# Reading a Nanobody Interface on an Mrr-like Domain

The target was a restriction system protein Mrr-like N-terminal domain-containing protein from Actinomycetes. Its chemical problem is a mixed surface: a helix presents an exposed tryptophan, which invites apolar packing, but lysines, arginines and acidic residues surround it. A binder must cover the greasy patch and also answer the charges. The starting binder was a nanobody. Every structure here is a computed model, and every verdict on binding is a prediction drawn from such models, not a measurement.

Target sequence: MVGKEVLKQWLVEALSELGGSAHHVRIAERIWAVHEGELRAAGDLFYTWQYDLRWAAQLLRNEGYLQKIDGRSKGIWNLTEAGRMSSSVSATEAIHIEGHVE

Starting nanobody sequence: QVQLQESGGGLVQPGGSLRLSCAASGRTSGNYVMSWFRQAPGKEREFVAVALWGGDRAFYADSVQGRFTVSRDDAKNTVYLQMNSLKPEDTAVYYCAIIDPDDFDGEPKYWGQGTQVTVSA

Predicted complex (target, then binder):
Amino acid sequence: MVGKEVLKQWLVEALSELGGSAHHVRIAERIWAVHEGELRAAGDLFYTWQYDLRWAAQLLRNEGYLQKIDGRSKGIWNLTEAGRMSSSVSATEAIHIEGHVE
Amino acid sequence: QVQLQESGGGLVQPGGSLRLSCAASGRTSGNYVMSWFRQAPGKEREFVAVALWGGDRAFYADSVQGRFTVSRDDAKNTVYLQMNSLKPEDTAVYYCAIIDPDDFDGEPKYWGQGTQVTVSA
């Protein structure tokens, strides 16, 4: 059963798949599309995960993976260069796994 | 209009403990989110902790997870930060902040003046 600690990873994963810049609603839609089964089995997180995303984003801003809010693009979250580098490794791994499907 | 006043900062040796308090005054309607940030010299302000649902849930920066505990006394409109196992890296001005529950960016609306915490041998 997953807890809120996975939300940082899922946020970076989803935002990378959306091109590195997206409205948080689009990010939530992508997370749901990929992780619905895990969320449905997550107890309280099933009801809180979208609210909890904003705090996962704050943790990513601390770590330099997400850009700090500048007030001009409300609701739009952006990966930093460091965040894009991290997601490039993840995207490469996903492509490699798909390449083995026969 | 809301005013926030932090207290409890000071000088402490590595491994020591401090308890910060932040009292909110003025008109605070609804279920505002109270949180802690900090800013070390020459660095950007960073998120430390947030107390949610009257303290039932909390988020912590990875650097303080397991050492800091956020709690809230709604009757006093006060949030606390218990800081244990303090390290020199925790040296910063600590700020209390209020965030609207509907602000999806998590951007603070009101800031306190800050309280200095210094951890040195």

Numbering runs sequentially along each chain, not by an antibody scheme. In the starting model, the nanobody's Val33, Phe47, Val50, Leu52, Phe59 and Ile99 all packed on the target's Trp55. Around them, binder Arg57 paired with target Asp52, binder Asp62 with target Lys8, and binder Asp105 bonded with target Trp77 and the backbone of target Gly75.

## p.Leu52Pro and p.Gly106Lys

Together, p.Leu52Pro in CDR2 and p.Gly106Lys in CDR3 likely disfavor complex formation, by prediction; the start remained the running best. Pro52 still packed on the target's Trp55 and added Tyr51. Lys106 replaced a backbone hydrogen bond to target Gln58 with packing on Arg54 and Trp55. One plausible cost is that lysine's positive charge sat close to that of target Arg54.

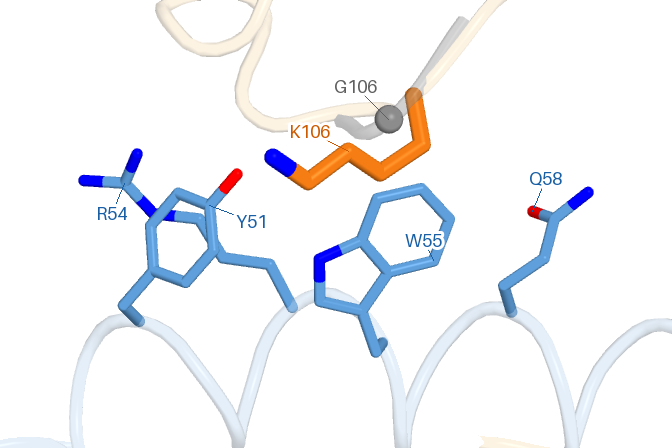
Close-up of p.Gly106Lys near target Tyr51, Arg54, Trp55 and Gln58, with the old side chain gray, the new one orange and the target blue. Each close-up shows one of several predicted models, with close polar atoms joined by dashes; only those that persist from model to model count as bonds in the text.

## p.Ala58Gln and p.Phe59Lys

Predicted binding to the target after p.Ala58Gln and p.Phe59Lys, both in CDR2: strongly reduced, tentatively. The running best did not change. Ala58 had only grazed the target's Lys4, whereas Phe59 had packed on Lys4, Asp52 and Trp55. Neither new side chain was placed reliably, so its contacts cannot be read. Swapping an apolar ring for a charged chain probably suited Trp55 poorly.

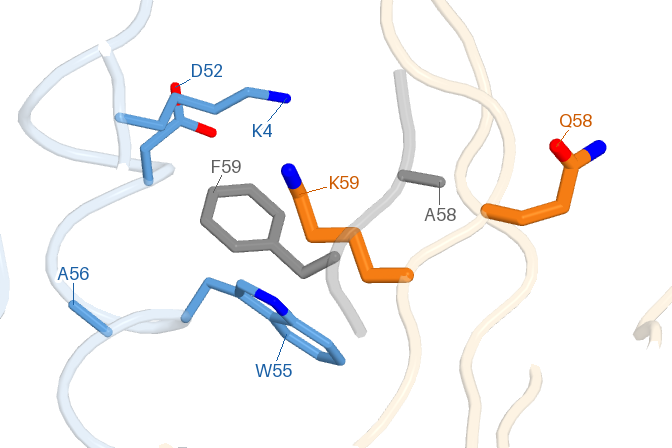
Close-up of p.Phe59Lys and p.Ala58Gln near target Lys4, Asp52, Trp55 and Ala56.

## p.Leu52Lys and p.Phe59Met

After p.Leu52Lys and p.Phe59Met, two CDR2 mutations, the predicted affinity for the target was lower, and the start stayed the running best. Met59 kept Phe59's packing on the target's Lys4, Asp52 and Trp55. Lys52 gave up Leu52's packing on Trp55 for a salt bridge with target Asp52, but also came near Lys4. That like-charge proximity may have offset the new salt bridge.

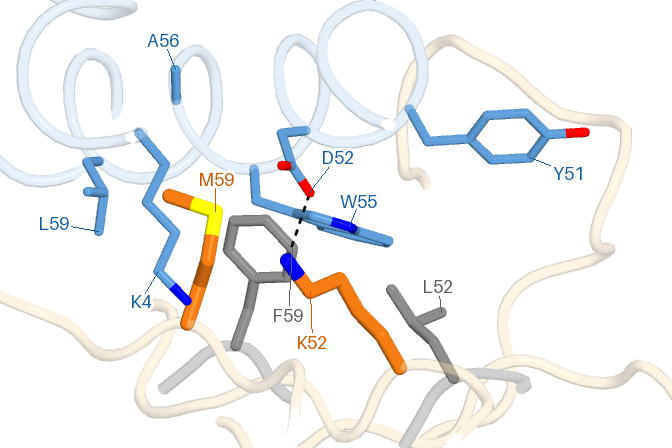
Close-up of p.Phe59Met and p.Leu52Lys near target Lys4, Tyr51, Asp52, Trp55, Ala56 and Leu59.

## p.Phe104Glu and p.Gly106Leu

The CDR3 mutant p.Phe104Glu with p.Gly106Leu was classified, by prediction, as affinity-enhancing, and it became the running best. Phe104 had packed on the target's His24; Glu104 kept that contact, added Gly75, and hydrogen-bonded with His23 and His24. Leu106 kept the backbone hydrogen bond to target Gln58 and gained packing on Arg54 and Trp55. A polar chain by the histidines and an apolar one by Trp55 both seem reasonable matches, but the gain cannot be divided between them.

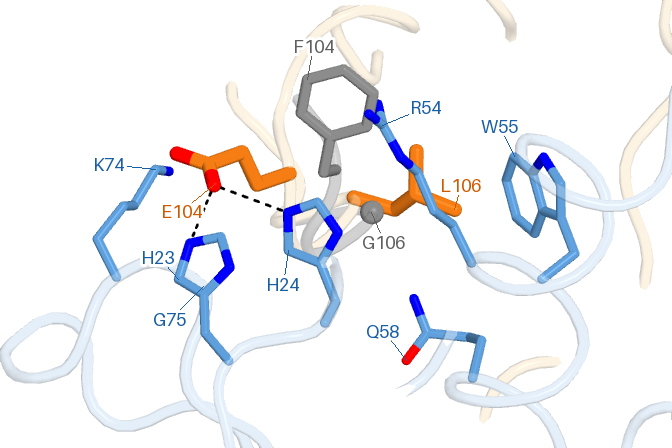
Close-up of p.Phe104Glu and p.Gly106Leu near target His23, His24, Arg54, Trp55, Gln58, Lys74 and Gly75.

## p.Val50Lys and p.Phe59Trp

The CDR2 substitution set p.Val50Lys and p.Phe59Trp, set against the running best, was predicted to underperform it by a wide margin, so it was dropped. Lys50 still packed on the target's Trp55, as Val50 had. Trp59 kept Phe59's contacts and added target Ala56 and Leu59, while binder Leu52 lost Tyr51. More contact did not mean a better prediction; perhaps lysine's charge was costly against Trp55.

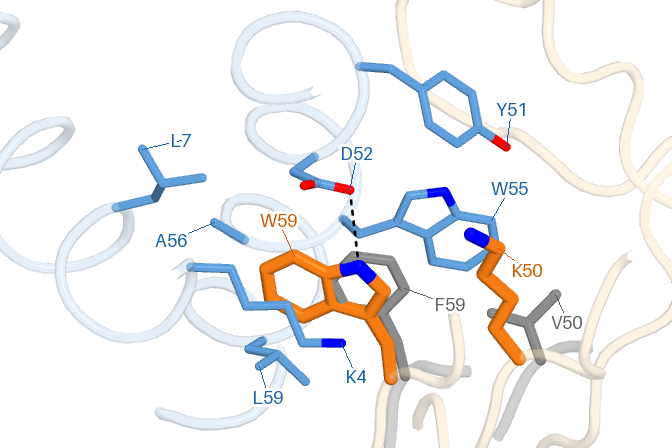
Close-up of p.Phe59Trp and p.Val50Lys near target Lys4, Leu7, Tyr51, Asp52, Trp55, Ala56 and Leu59.

## p.Phe59Pro and p.Leu106Tyr

The way I see it, p.Phe59Pro in CDR2 with p.Leu106Tyr in CDR3 is a heavy predicted loss for binding, and the running best stood. Phe59 had covered the target's Lys4, Asp52 and Trp55; Leu106 had covered Arg54 and Trp55 and bonded through its backbone to Gln58. The model positioned neither replacement dependably, so the contacts offer no explanation, and the two effects remain tangled.

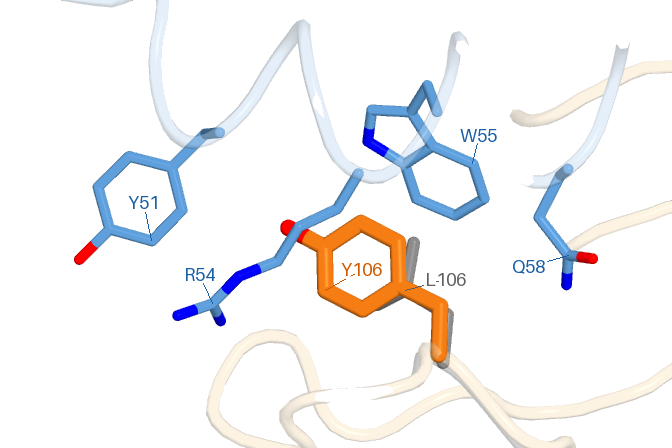
Close-up of p.Leu106Tyr near target Tyr51, Arg54, Trp55 and Gln58.

## p.Asp103Arg and p.Asp105Pro

In CDR3, p.Asp103Arg and p.Asp105Pro likely disfavor complex formation, with a large predicted drop; neither was carried forward. Asp103 had formed a salt bridge with the target's Lys74, which Arg103 exchanged for a backbone hydrogen bond to Arg54. Pro105 kept packing on target Ile69 but lost Asp105's hydrogen bonds to Trp77 and the Gly75 backbone. Binder Glu104 gained a salt bridge with Arg54 and a hydrogen bond to Trp77. The likeliest cost is the loss of two acidic side chains beside a basic patch.

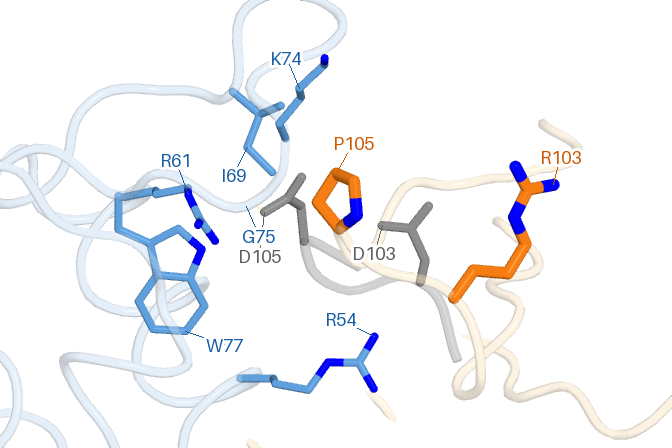
Close-up of p.Asp105Pro and p.Asp103Arg near target Arg54, Arg61, Ile69, Lys74, Gly75 and Trp77.

## p.Ala58Thr

Predicted binding to the target after p.Ala58Thr, a single CDR2 mutation: about unchanged, tentatively. The running best therefore kept Ala58. That residue had only skimmed the target's Lys4; Thr58 made a backbone hydrogen bond to it. A small side chain at the edge of the contact probably had little to change.

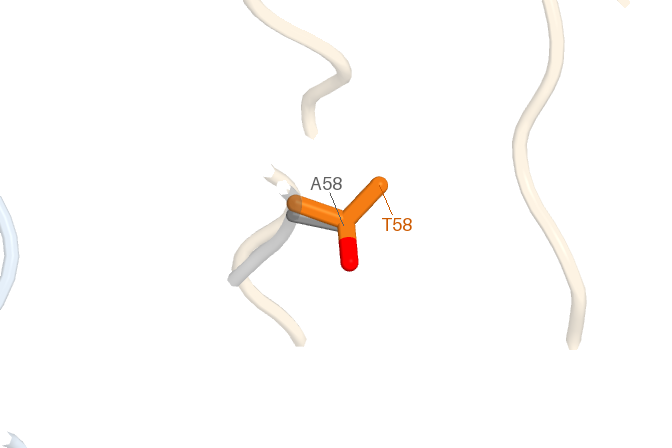
Close-up of p.Ala58Thr, with no target residue close enough to be drawn.

## p.Glu104Thr and p.Leu106Pro

After p.Glu104Thr and p.Leu106Pro, both in CDR3, the predicted affinity for the target was much lower, and the running best held. Thr104 still packed on the target's His24 but lost the hydrogen bonds to His23 and His24 and the Gly75 contact. Pro106 kept packing on Arg54 and Trp55 but lost the backbone bond to Gln58. Binder Asp103 also traded its Lys74 salt bridge for a backbone bond to Arg54. Fewer polar contacts may explain the drop, though not which mutation mattered more.

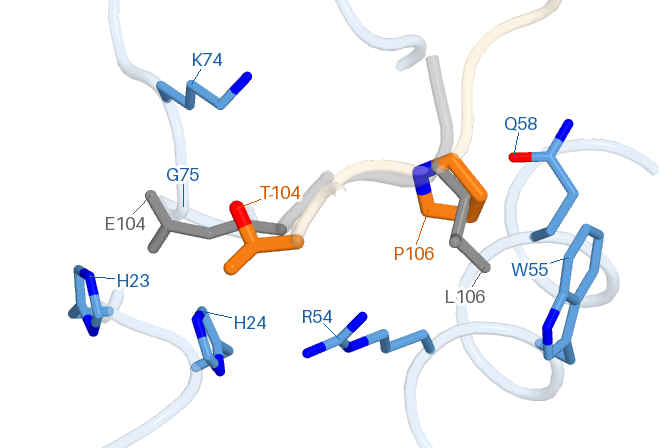
Close-up of p.Glu104Thr and p.Leu106Pro near target His23, His24, Arg54, Trp55, Gln58, Lys74 and Gly75.

## p.Leu52Met and p.Arg57Pro

The CDR2 mutant p.Leu52Met with p.Arg57Pro was classified, by prediction, as affinity-reducing, so the running best was retained. Met52 preserved Leu52's packing on the target's Tyr51 and Trp55. Arg57 had packed on target Thr48 and formed a salt bridge with Asp52; Pro57 merely brushed Lys4. Losing the positive charge opposite Asp52 is a plausible cause, though neither mutation was tested alone.

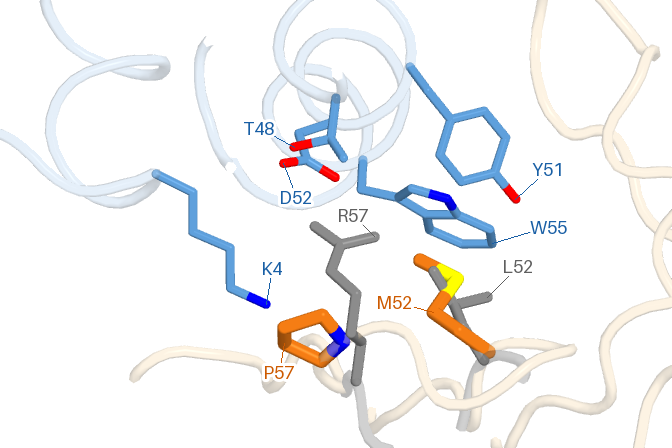
Close-up of p.Leu52Met and p.Arg57Pro near target Lys4, Thr48, Tyr51, Asp52 and Trp55.

## p.Val50Ile and p.Leu106Arg

The substitution set p.Val50Ile in CDR2 and p.Leu106Arg in CDR3, set against the running best, was predicted to underperform it badly and went no further. Ile50 kept Val50's packing on the target's Trp55. Arg106 kept all of Leu106's contacts and added Tyr51, but its positive charge lay close to target Arg54. That repulsion is a reasonable suspect.

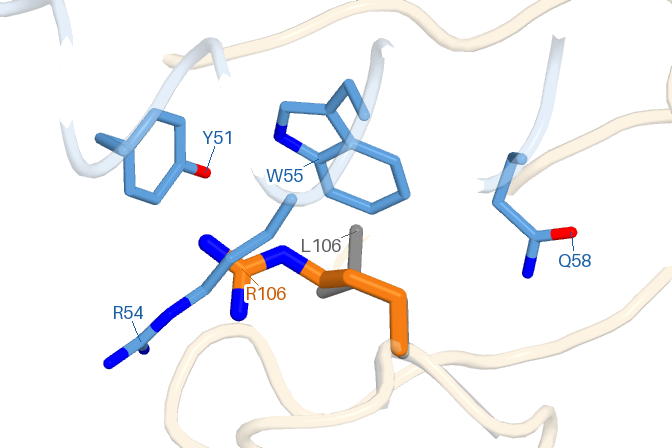
Close-up of p.Leu106Arg near target Tyr51, Arg54, Trp55 and Gln58.

## p.Pro101Phe

The way I see it, p.Pro101Phe, a lone CDR3 mutation, is a predicted gain for binding, and it became the running best. Pro101 had packed on the target's Tyr51; Phe101 did too, and added a backbone hydrogen bond to it. Elsewhere, binder Arg57 gained contacts with Lys4 and Thr48, and Asp102 a backbone bond to Arg54, while Ile99 lost Trp55. An aromatic ring probably suits the neighboring tyrosine.

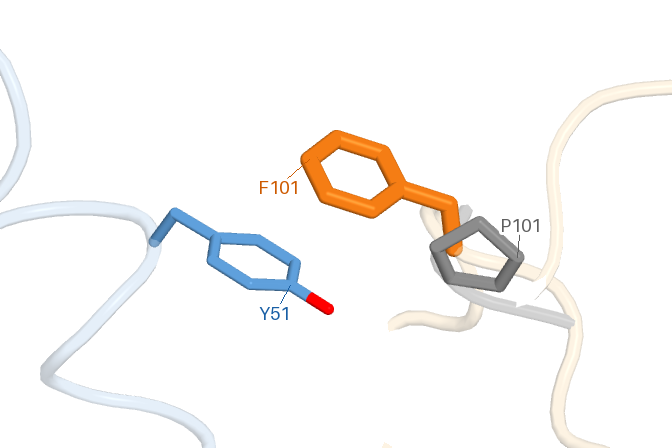
Close-up of p.Pro101Phe near target Tyr51.

## p.Trp53Ser and p.Ala58Thr

Together, the CDR2 mutations p.Trp53Ser and p.Ala58Thr likely favor complex formation, by prediction, and both entered the running best. Trp53 had packed on the target's Thr48 and Tyr51; Ser53 had no lasting contact. Ala58's backbone bond to Lys4 gave way to a glancing touch from Thr58. Binder Arg45 gained a backbone bond to Lys68, and Glu104 gained a bond to His23 and packing on Lys74, but Arg57 lost its contacts with Lys4 and Thr48. These mixed changes do not clearly explain the gain. Thr58 alone had been neutral in an earlier background, which hints at Ser53 without proving it.

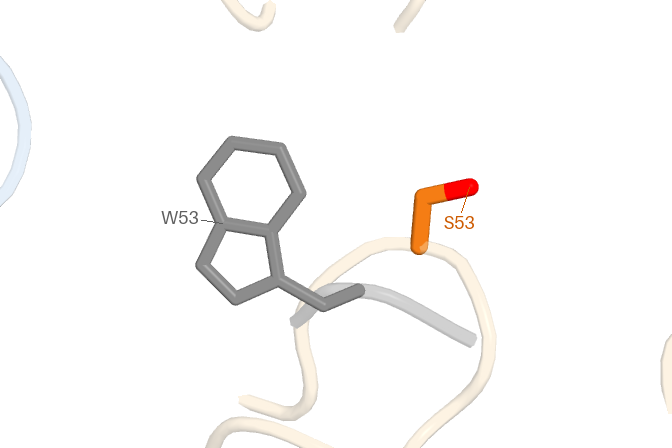
Close-up of p.Trp53Ser, the old binder laid onto the new pose, with no target residue close enough to be drawn.

## p.Phe59Gly and p.Asp105Glu

Predicted binding to the target after p.Phe59Gly in CDR2 and p.Asp105Glu in CDR3: greatly reduced, tentatively. The running best was unchanged. Phe59 had packed on the target's Lys4, Asp52 and Trp55. Asp105 had packed on Ile69, paired with Lys74, and bonded with Trp77 and the Gly75 backbone. Neither new residue was modelled securely. Glycine's missing side chain is one likely cost; the contribution of Glu105 is unclear.

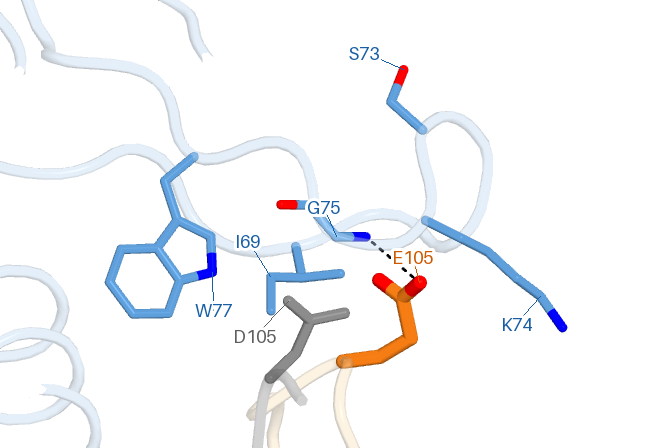
Close-up of p.Asp105Glu near target Ile69, Ser73, Lys74, Gly75 and Trp77.

## p.Leu106Glu

After p.Leu106Glu, a single CDR3 mutation, the predicted affinity for the target was far lower, and Leu106 stayed. Glu106 formed salt bridges with the target's Arg54 and Arg61, kept the backbone bond to Gln58, and reached Ile69 and Trp77. Yet it lost Leu106's packing on Trp55, and nearby binder residues lost hydrogen bonds to Tyr51, Arg54 and His24. The apolar contact may have been worth more than the new charge pairs.

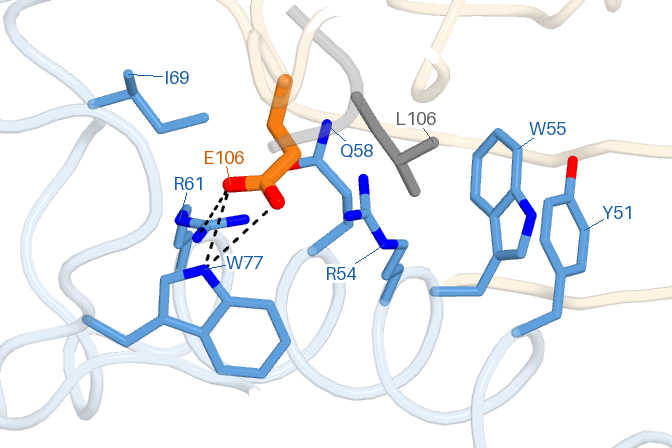
Close-up of p.Leu106Glu near target Tyr51, Arg54, Trp55, Gln58, Arg61, Ile69 and Trp77.

## p.Phe59Met and p.Asp105Leu

The mutant p.Phe59Met in CDR2 with p.Asp105Leu in CDR3 was classified, by prediction, as strongly affinity-reducing, and the running best stood. It gave up the same Phe59 and Asp105 contacts described for the glycine and glutamate pair, and again neither replacement had a dependable position. Leucine cannot pair with the target's Lys74, a probable part of the loss.

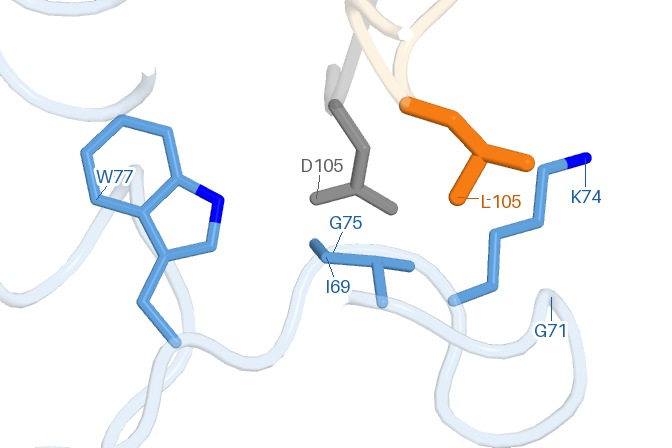
Close-up of p.Asp105Leu near target Ile69, Gly71, Lys74, Gly75 and Trp77.

## What this target wants from a binder

The overall best was the variant that added p.Trp53Ser and p.Ala58Thr to p.Phe104Glu, p.Gly106Leu and p.Pro101Phe. It was predicted to bind far better than the start.

Final nanobody sequence: QVQLQESGGGLVQPGGSLRLSCAASGRTSGNYVMSWFRQAPGKEREFVAVALSGGDRTFYADSVQGRFTVSRDDAKNTVYLQMNSLKPEDTAVYYCAIIDFDDEDLEPKYWGQGTQVTVSA

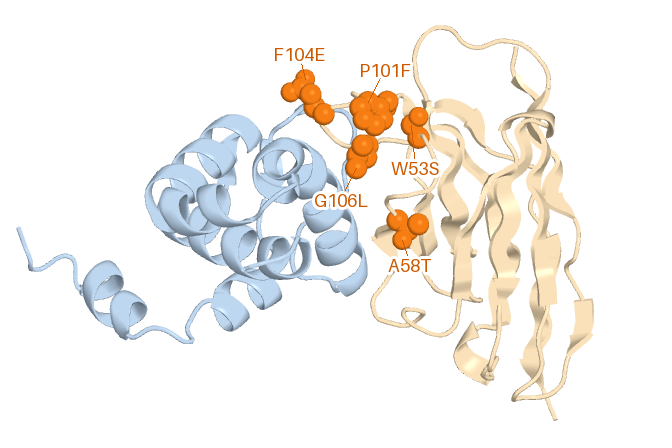
The whole final complex, with the target pale blue, the binder pale orange, and the side chains that differ from the start as orange spheres.

The predictions favor an apolar center over the target's Trp55. At binder position 106, leucine is the best-supported choice: glutamate alone fared far worse, and lysine, arginine, tyrosine and proline all appeared in losing pairs. Phe59 also looks worth keeping, since every variant that replaced it lost, though always alongside another mutation. At position 101, phenylalanine beside target Tyr51 was a gain on its own.

Around that center, the predictions favor matched polarity: acids at binder positions 103 and 105 facing Lys74, glutamate at 104 near His23 and His24, and arginine at 57 facing Asp52. These rest on paired mutations, so they are held less firmly. Position 58 tolerated threonine, and serine at 53 accompanied a gain, so filling every edge with bulk seems unnecessary.

What to avoid, on these predictions, is a charged side chain in place of the apolar one at 106, even one that finds salt bridges, and the loss of the acid at 105. Above all, added contacts are not proof of a better binder.